The target is 4-carboxymuconolactone decarboxylase from Actinomycetes, or possibly one domain of it. The site is a largely helical surface near its N-terminus, where charged and nonpolar side chains mix. The binder is a 119-residue nanobody, numbered sequentially rather than by an antibody scheme.

Target sequence: MNSDEQYERGLEALRQAAGGAGQRLLDTLADVSPELSYRSVAWSYGDLYVRPQLARRDRELLTLGILTGLGGADAQLEVHVNGALNAGLTPGEIVEALLQSVVYCGVPRAVNATLVAKKVFAERNMLPVPTTAAG

Starting nanobody: QVKLQESGGGLVQPGGSLRLSCASSVPVRRIIRMGWYRQAPGKQRELVAGIYLFGGTKYADSVKGRFTISRDDAKNTVFLQMNSLTTEDTAVYYCNAKGFRSGELYEYWGQGTQVTVSS

Modelled complex:
């Protein structure tokens, strides 16, 4: 697959996976670094995220963990919390993944990521997150 | 090679309207940004309006509320609707596009179309 085909596939995937947040972020980058916008779409959505070895929902969970551990990635966290919901993850599953990250990247990073998730859930009228007792 | 073809310029009275079109040889949904610039005699070329891949728009302050940029993906065409024109809008209007081919950024300019606002 050539890079133009990869880019086209990434644009289509982005329209479905990242919702409006990812689209707006990429349009914002167009005046500053269109090369970054192109590669972000082509390499992630057009190449890695369409590979069959992991389902989209599993890829979003991994991405949320990585972005939480990096810190300073609130815009990307917002995109991928939306992407996780679009991939069929529930708010409870997303919150659990962010909770797990405490063990590896500490409370401040997990709290910041959870606050980003809360913002997305509020915008979608998904608060409060249902509590699952023992199961 | 990407080709941009402008049309729709002409002579119009103050207060009138024109609609510029820019047809692209490449699907506009592949173009990361398209826009209109204008250049009056003795002045620098300035951005008038831009439209981005996912529909974001940007306008020069001097045209906000009077001009509207839009896109028709099926026709591979970007439009500039210009209303309430004044003599200060007289200029050559150029279509501009930025896009990618094989991972490299390309920028393309049309040949320009004259807009003249005069009594």
């Amino acid at each position: 697959m050539n890079s133009d085909e990869q880019y086209e596939r990434g644009l289509e995937a982005l329209r479905q996976a990242a919702g409006g947040a990812g689209q707006r972020l990429l349009d914002t980058l167009a005046d500053v670094s269109p090369e970054l916008s192109y590669r972000s779409v082509a390499w992630s959505y057009g190449d890695l995220y369409v590979r069959p070895q992991l389902a989209r929902r599993d890829r979003e969970l991994l991405t949320l963990g990585i972005l939480t551990g990096l810190g300073g990635a609130d815009a990307q966290l917002e995109v991928h919390v939306n992407g996780a919901l679009n991939a069929g993850l529930t708010p409870g599953e997303i919150v659990e993944a962010l909770l797990q990250s405490v063990v590896y990247c500490g409370v401040p990073r997990a709290v910041n990521a959870t606050l980003v998730a809360k913002k997305v859930f509020a915008e979608r009228n998904m608060l409060p997150v249902p509590t699952t007792a023992a199961g | 090679q990407v080709k941009l073809q402008e049309s729709g310029g002409g002579l119009v009275q103050p207060g009138g309207s024109l609609r510029l079109s820019c047809a692209s040889s490449v699907p506009v949904r592949r173009i990361i940004r398209m826009g209109w610039y204008r250049q009056a005699p003795g002045k620098q070329r300035e951005l008038v309006a831009g439209i981005y891949l996912f529909g974001g728009t940007k306008y020069a302050d001097s045209v906000k509320g009077r001009f509207t940029i839009s896109r028709d993906d099926a026709k591979n065409t970007v439009f500039l609707q210009m209303n309430s024109l004044t003599t200060e809008d007289t200029a050559v209007y150029y279509c501009n596009a930025k896009g990618f081919r094989s991972g490299e950024l390309y920028e393309y300019w049309g040949q320009g179309t004259q807009v003249t606002v005069s009594s």

All structures and outcomes here are computed predictions, unverified by experiment. Each step changes the reference, meaning the best design so far, and is compared with it.

Problem: Do R29D and F54H together make the binder stick better to the target?

Solution: No, predicted binding is far worse, and the starting design remains the reference. In CDR1, Arg29 forms a salt bridge with target Glu12, while in CDR2, Phe54 rests against target Leu11, Leu14, Arg15, Gln23, Leu26 and Asp27. The variant has no reliable pose, and the two effects cannot be separated here.

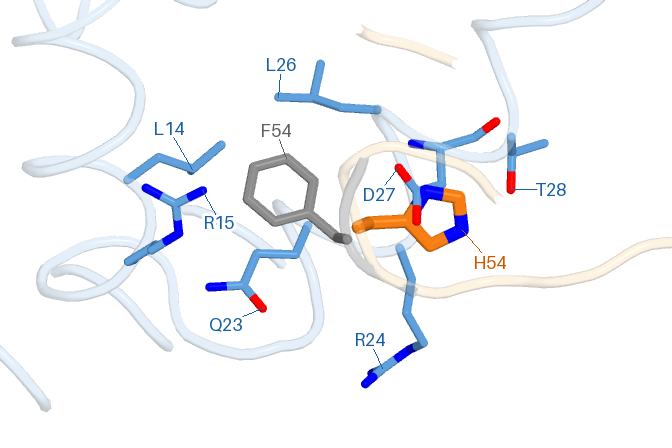
F54H laid onto the earlier design's pose near target Leu14, Gln23 and Leu26, with the old side chain gray, the new one orange and target residues blue. Only one of the repeated predictions is pictured each time, with dashes for its possible hydrogen bonds; the text follows the consensus of the predictions, so the two can differ.

Problem: Does the variant with F54N and F100Y gain or lose affinity?

Solution: It is predicted to lose a great deal. Asparagine puts a small polar group among the target's leucines, and tyrosine adds a hydroxyl where Phe100, in CDR3, meets target Pro34, Glu35 and Tyr38. Either could be responsible, and no dependable pose emerges.

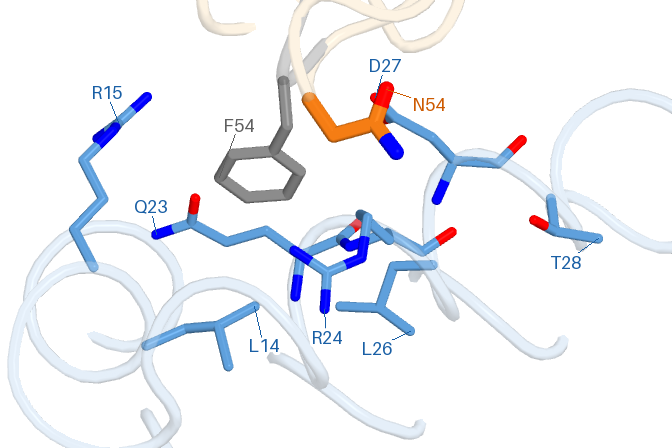
F54N laid onto the earlier design's pose, near target Leu14, Leu26 and Asp27.

Problem: Would R30Q give a stronger or weaker binder?

Solution: Much weaker, the model predicts. Arg30 in CDR1 lies against target Glu8 and pairs with its charge. Glutamine cannot be placed with confidence, perhaps because it gives up that pairing without offering much nonpolar surface in return.

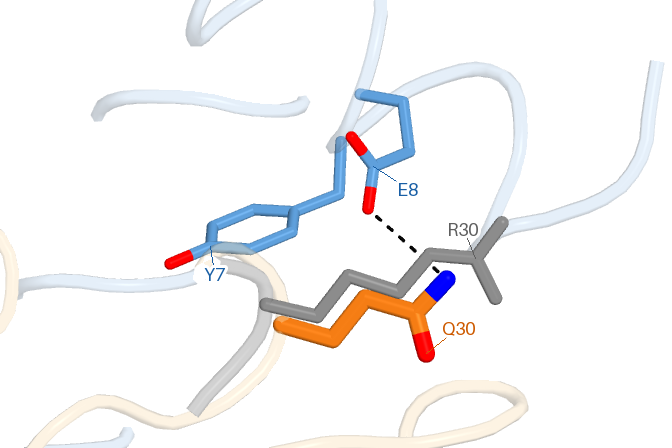
R30Q beside target Tyr7 and Glu8.

Problem: Would the R29K variant bind more weakly than the reference, or more strongly?

Solution: Probably neither, as the predictions are roughly equal. Arg29 bridges to target Glu12 but also presses against the like-charged target Arg15. Lysine only grazes target Leu11 and Arg15, so a lost attraction may be offset by less repulsion. The reference stays.

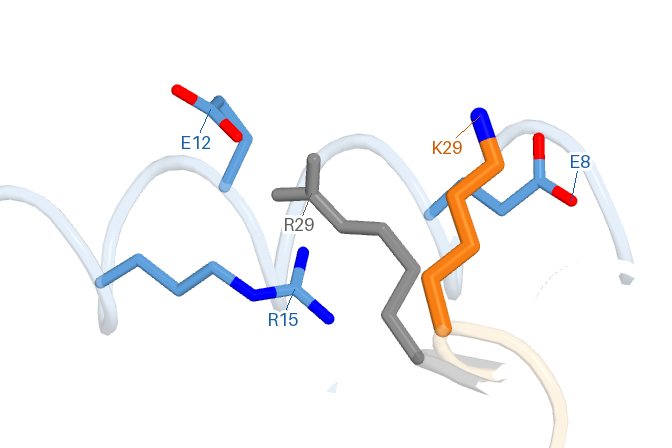
R29K near target Glu8, Glu12 and Arg15.

Problem: After F54M, how well does this binder bind?

Solution: Far less well than before, by prediction, with no trustworthy pose. Methionine is hydrophobic too, which suggests that the patch formed by target Leu11, Leu14 and Leu26 also needs the broad, rigid ring of Phe54.

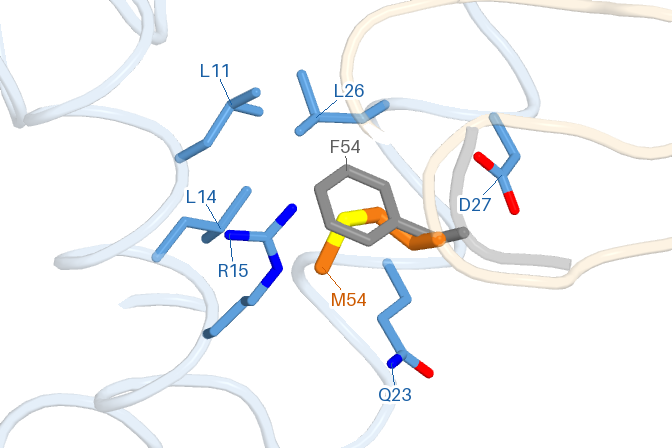
F54M among target Leu11, Leu14 and Leu26.

Problem: For binding, is L53D an upgrade or a downgrade?

Solution: A large predicted downgrade. Leu53 in CDR2 touches target Leu11, and its backbone hydrogen-bonds to target Asp27. The variant's placement is uncertain, but a carboxylate would plausibly be unwelcome between a leucine and another acid.

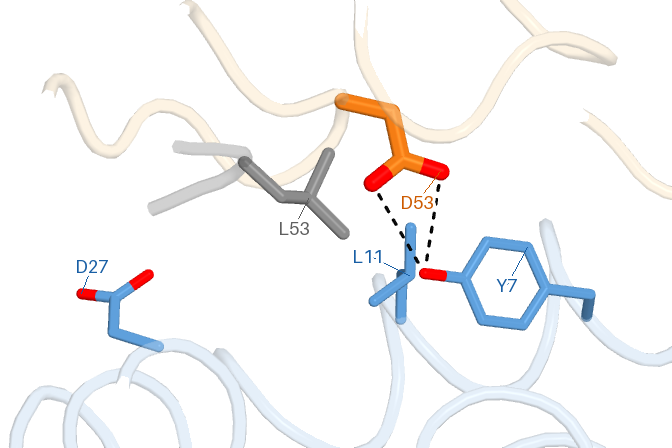
L53D near target Tyr7, Leu11 and Asp27.

Problem: Does R30I make the binder stick better?

Solution: Yes, it improves predicted binding and becomes the reference. Isoleucine gives up the salt bridge to target Glu8 but still lies against that residue, and now reaches target Leu11. That nonpolar contact may supply what glutamine could not. Elsewhere, the backbone of binder Leu53 gains a hydrogen bond to target Arg15, although binder Arg71 also approaches that positive charge.

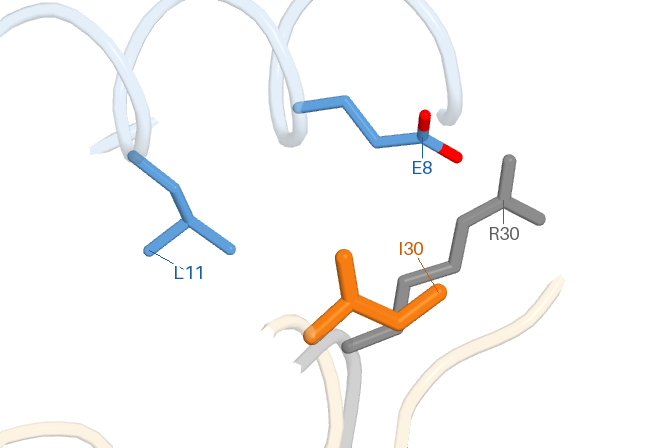
R30I with target Glu8 and Leu11.

Problem: Does the F54S variant gain or lose affinity relative to the reference?

Solution: It loses heavily in the prediction, and its pose is unresolved. Serine is small and polar, so it probably leaves bare the target leucines that Phe54 covers.

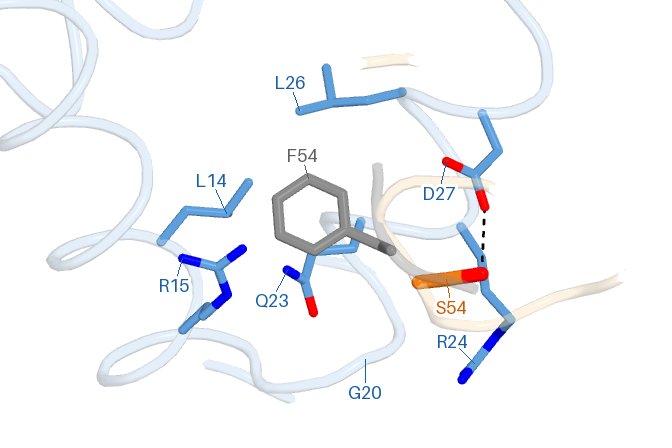
F54S near target Leu14, Gln23 and Leu26.

Problem: Would you call the F100R variant a stronger or weaker binder?

Solution: Neither; its computed binding is comparable, and the reference stands. Arginine keeps phenylalanine's contact with target Glu35 and Tyr38, adding a salt bridge to the first and a hydrogen bond to the second. Binder Leu53 also meets target Tyr7. However, the arginine loses target Pro34 and sits near the positive target Arg39, so gains and costs seem to cancel.

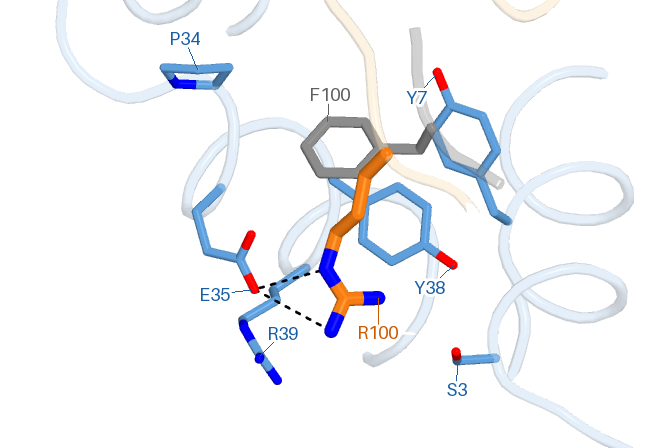
F100R among target Pro34, Glu35, Tyr38 and Arg39.

Problem: Would G55I weaken or strengthen binding?

Solution: Most likely neither, since the model puts them about level. This CDR2 position hydrogen-bonds to target Asp27 through its backbone both before and after. The added side chain finds no new partner, and the change is not kept.

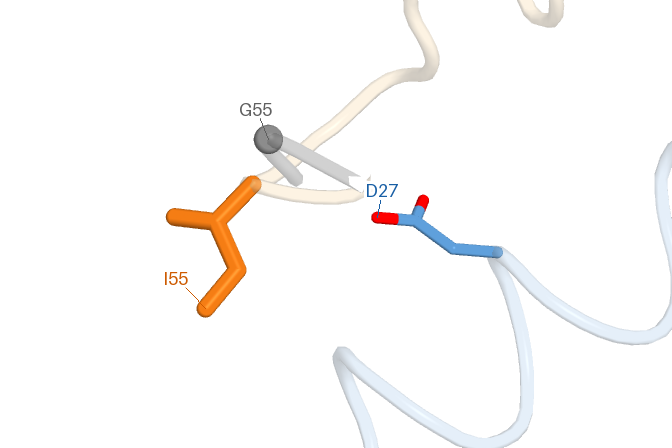
G55I next to target Asp27.

Problem: How well does the binder bind after R101P?

Solution: It is expected to bind much less well, and no convincing pose is found. Arg101 in CDR3 only brushes target Asp4, so its contacts do not explain this. Proline may distort the loop whose Ser102 and Gly103 backbones hydrogen-bond to the target.

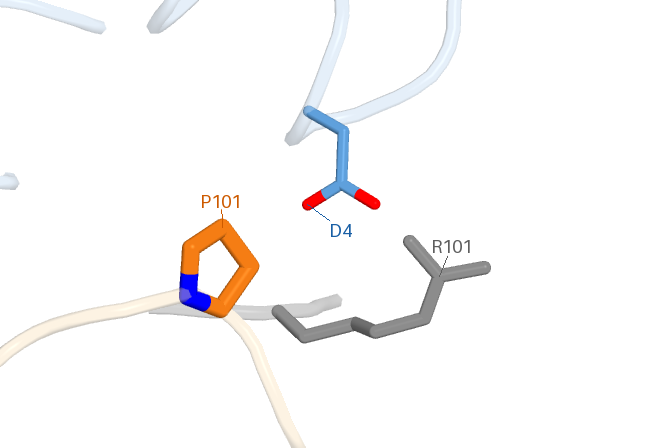
R101P laid onto the earlier design's pose, near target Asp4.

Problem: Is F54H alone an upgrade or a downgrade?

Solution: A steep predicted downgrade, with no settled pose. Histidine keeps a flat ring, but a smaller and more polar one, which probably suits target Leu11, Leu14 and Leu26 poorly. This change could by itself account for the result of the first step.

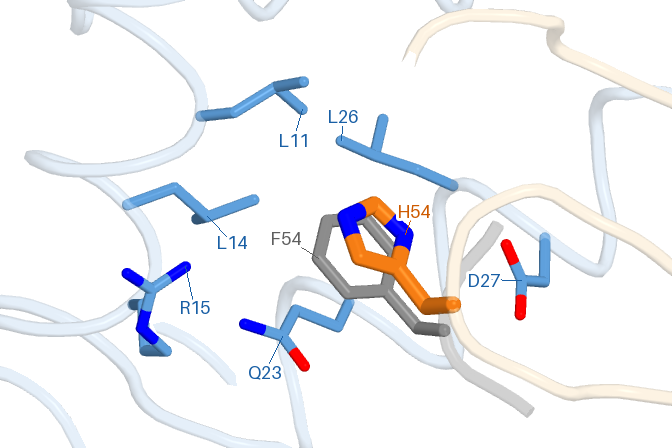
F54H among target Leu11, Leu14 and Leu26.

Problem: Does L53Y help the binder stick to the target?

Solution: No, modelled binding is far worse. Leu53 fits against target Leu11 while its backbone bonds to target Arg15 and Asp27. Tyrosine yields no reliable pose, possibly because its ring is too bulky for that arrangement.

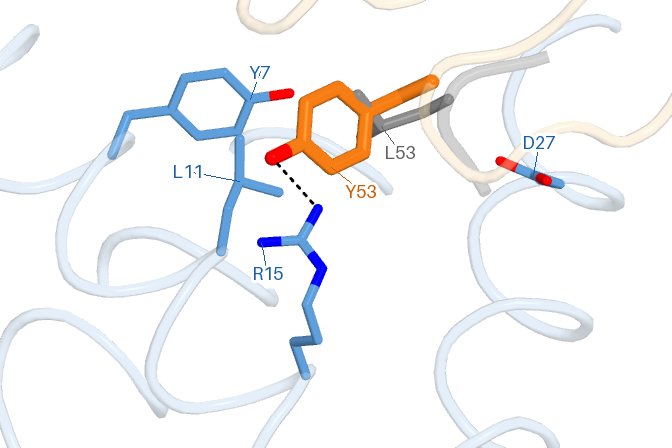
L53Y near target Tyr7, Leu11, Arg15 and Asp27.

Problem: Does the Y52S variant gain or lose affinity?

Solution: Neither; predicted affinity is conserved, and the reference is unchanged. Tyr52 in CDR2 covers target Asp27, Ala30 and Asp31 and hydrogen-bonds to Asp31, whereas serine touches only Asp27. Binder Arg33 also trades its salt bridge with target Asp31 for simple contact. Losing so much at no evident cost suggests that these interactions are dispensable.

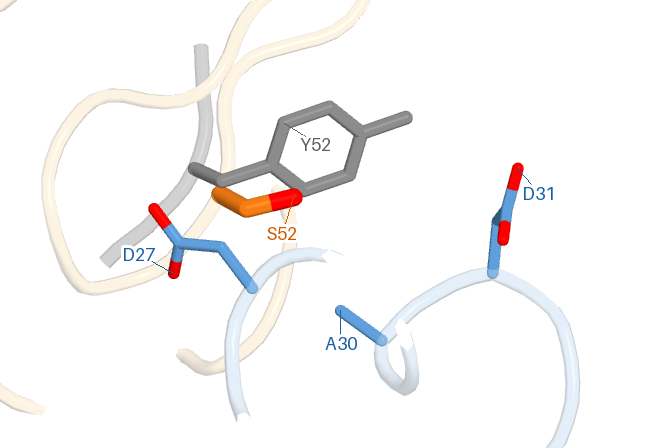
Y52S with target Asp27, Ala30 and Asp31.

Problem: Would G56M make a stronger or weaker binder?

Solution: Stronger, according to the model, so it joins R30I in the reference. Methionine keeps this CDR2 position's backbone bond to target Asp27 and lays a side chain over target Asp27 and Thr28, a likely source of the gain. Elsewhere, the backbone of binder Gly103 picks up a hydrogen bond to target Arg39, while binder Ile32 loses contact with target Pro34.

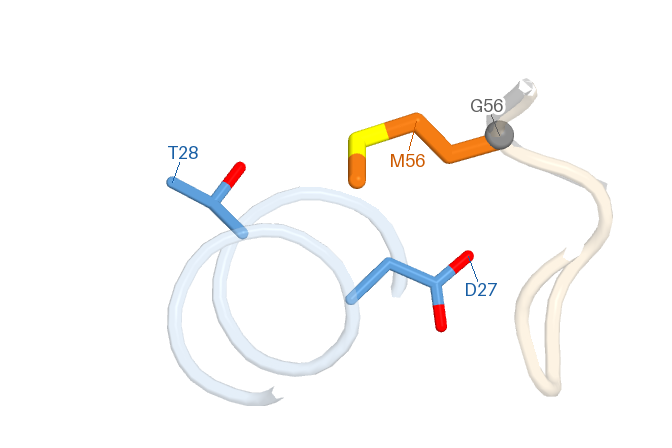
G56M beside target Asp27 and Thr28.

Problem: Would Y52M with L53Q bind more weakly than the reference, or more strongly?

Solution: More strongly, by prediction, and both changes are carried forward. Met52 covers target Asp27, Ala30 and Asp31 as tyrosine does, though without the hydrogen bond. Gln53 exchanges leucine's contact with target Leu11 for a hydrogen bond to target Tyr7 and keeps the backbone bond to target Asp27. Being neutral and slender, it may fit where aspartate and tyrosine seem not to.

CDR1 adjusts too. Arg29 loses its backbone bond and charge repulsion with target Arg15 and pairs with target Glu8. Ile32 regains target Pro34, Arg33 settles against target Asp31, and Ile30 loses a backbone bond to target Tyr7. Neither change is tested alone, so the credit belongs to the pair.

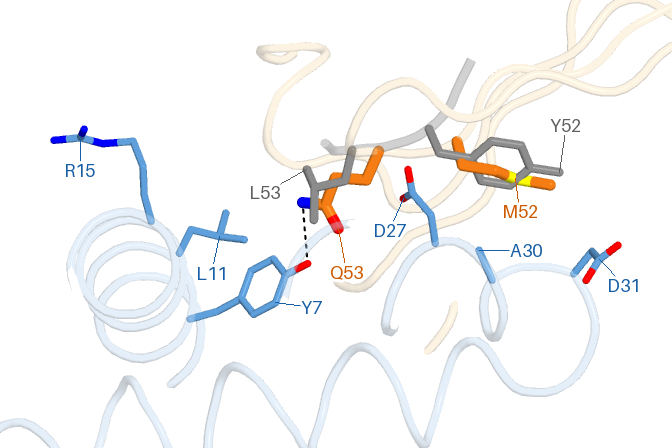
Y52M and L53Q with target Tyr7, Leu11, Asp27, Ala30 and Asp31.

Problem: After F100Q, how well does the binder bind?

Solution: Much less well, the prediction says, and the pose is uncertain. Phe100 spans target Pro34, Glu35 and Tyr38. Glutamine has neither that broad ring nor arginine's compensating charge, which may be why it fares worse than both.

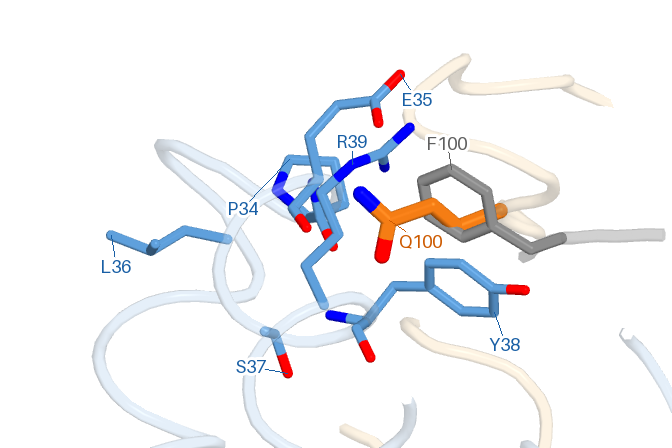
F100Q laid onto the earlier design's pose, near target Pro34, Glu35 and Tyr38.

Problem: For binding, is K98V an upgrade or a downgrade?

Solution: A predicted upgrade, and it becomes the reference. Lys98 in CDR3 scarcely reaches target Pro34, whereas valine sits against it. A compact nonpolar side chain plausibly suits the proline ring better than a long charged one.

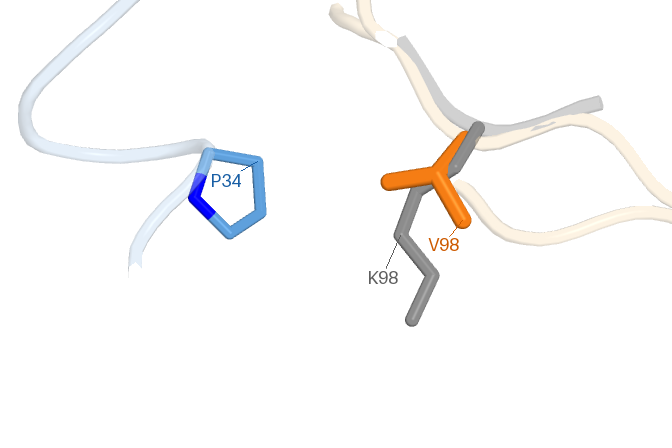
K98V with target Pro34.

The best design overall carries R30I, Y52M, L53Q, G56M and K98V. It is predicted to bind far better than the starting nanobody, and its interface is modelled with confidence.

Final sequence: QVKLQESGGGLVQPGGSLRLSCASSVPVRIIIRMGWYRQAPGKQRELVAGIMQFGMTKYADSVKGRFTISRDDAKNTVFLQMNSLTTEDTAVYYCNAVGFRSGELYEYWGQGTQVTVSS

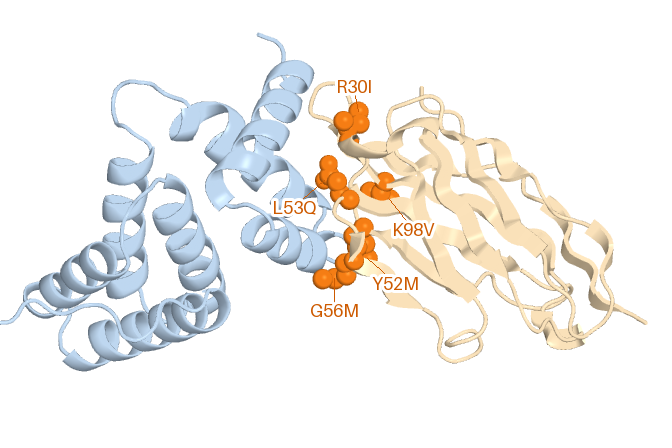
The whole final complex, with the target pale blue, the binder pale orange and the side chains that differ from the start as orange spheres.

For this target, the predictions favor nonpolar cover on two patches. The first, target Leu11, Leu14 and Leu26, is best served by phenylalanine at binder position 54, with isoleucine at 30 adding contact with Leu11. The second, around target Pro34 and Tyr38, takes binder Ile32, Val98, Phe100 and Leu105. Position 100 seems to need a large side chain, either a ring or an arginine able to pair with target Glu35.

Between the patches, the backbone of binder residues 53 to 56 holds target Asp27. Methionine at 56 is favored there, as is methionine at 52 together with glutamine at 53, which reaches target Tyr7. Binder positions 29, 52 and 55 show some latitude, and individual salt bridges can be given up.

The predictions argue against histidine, methionine or serine at binder position 54, aspartate or tyrosine at 53, glutamine at 30 or 100, and proline at 101.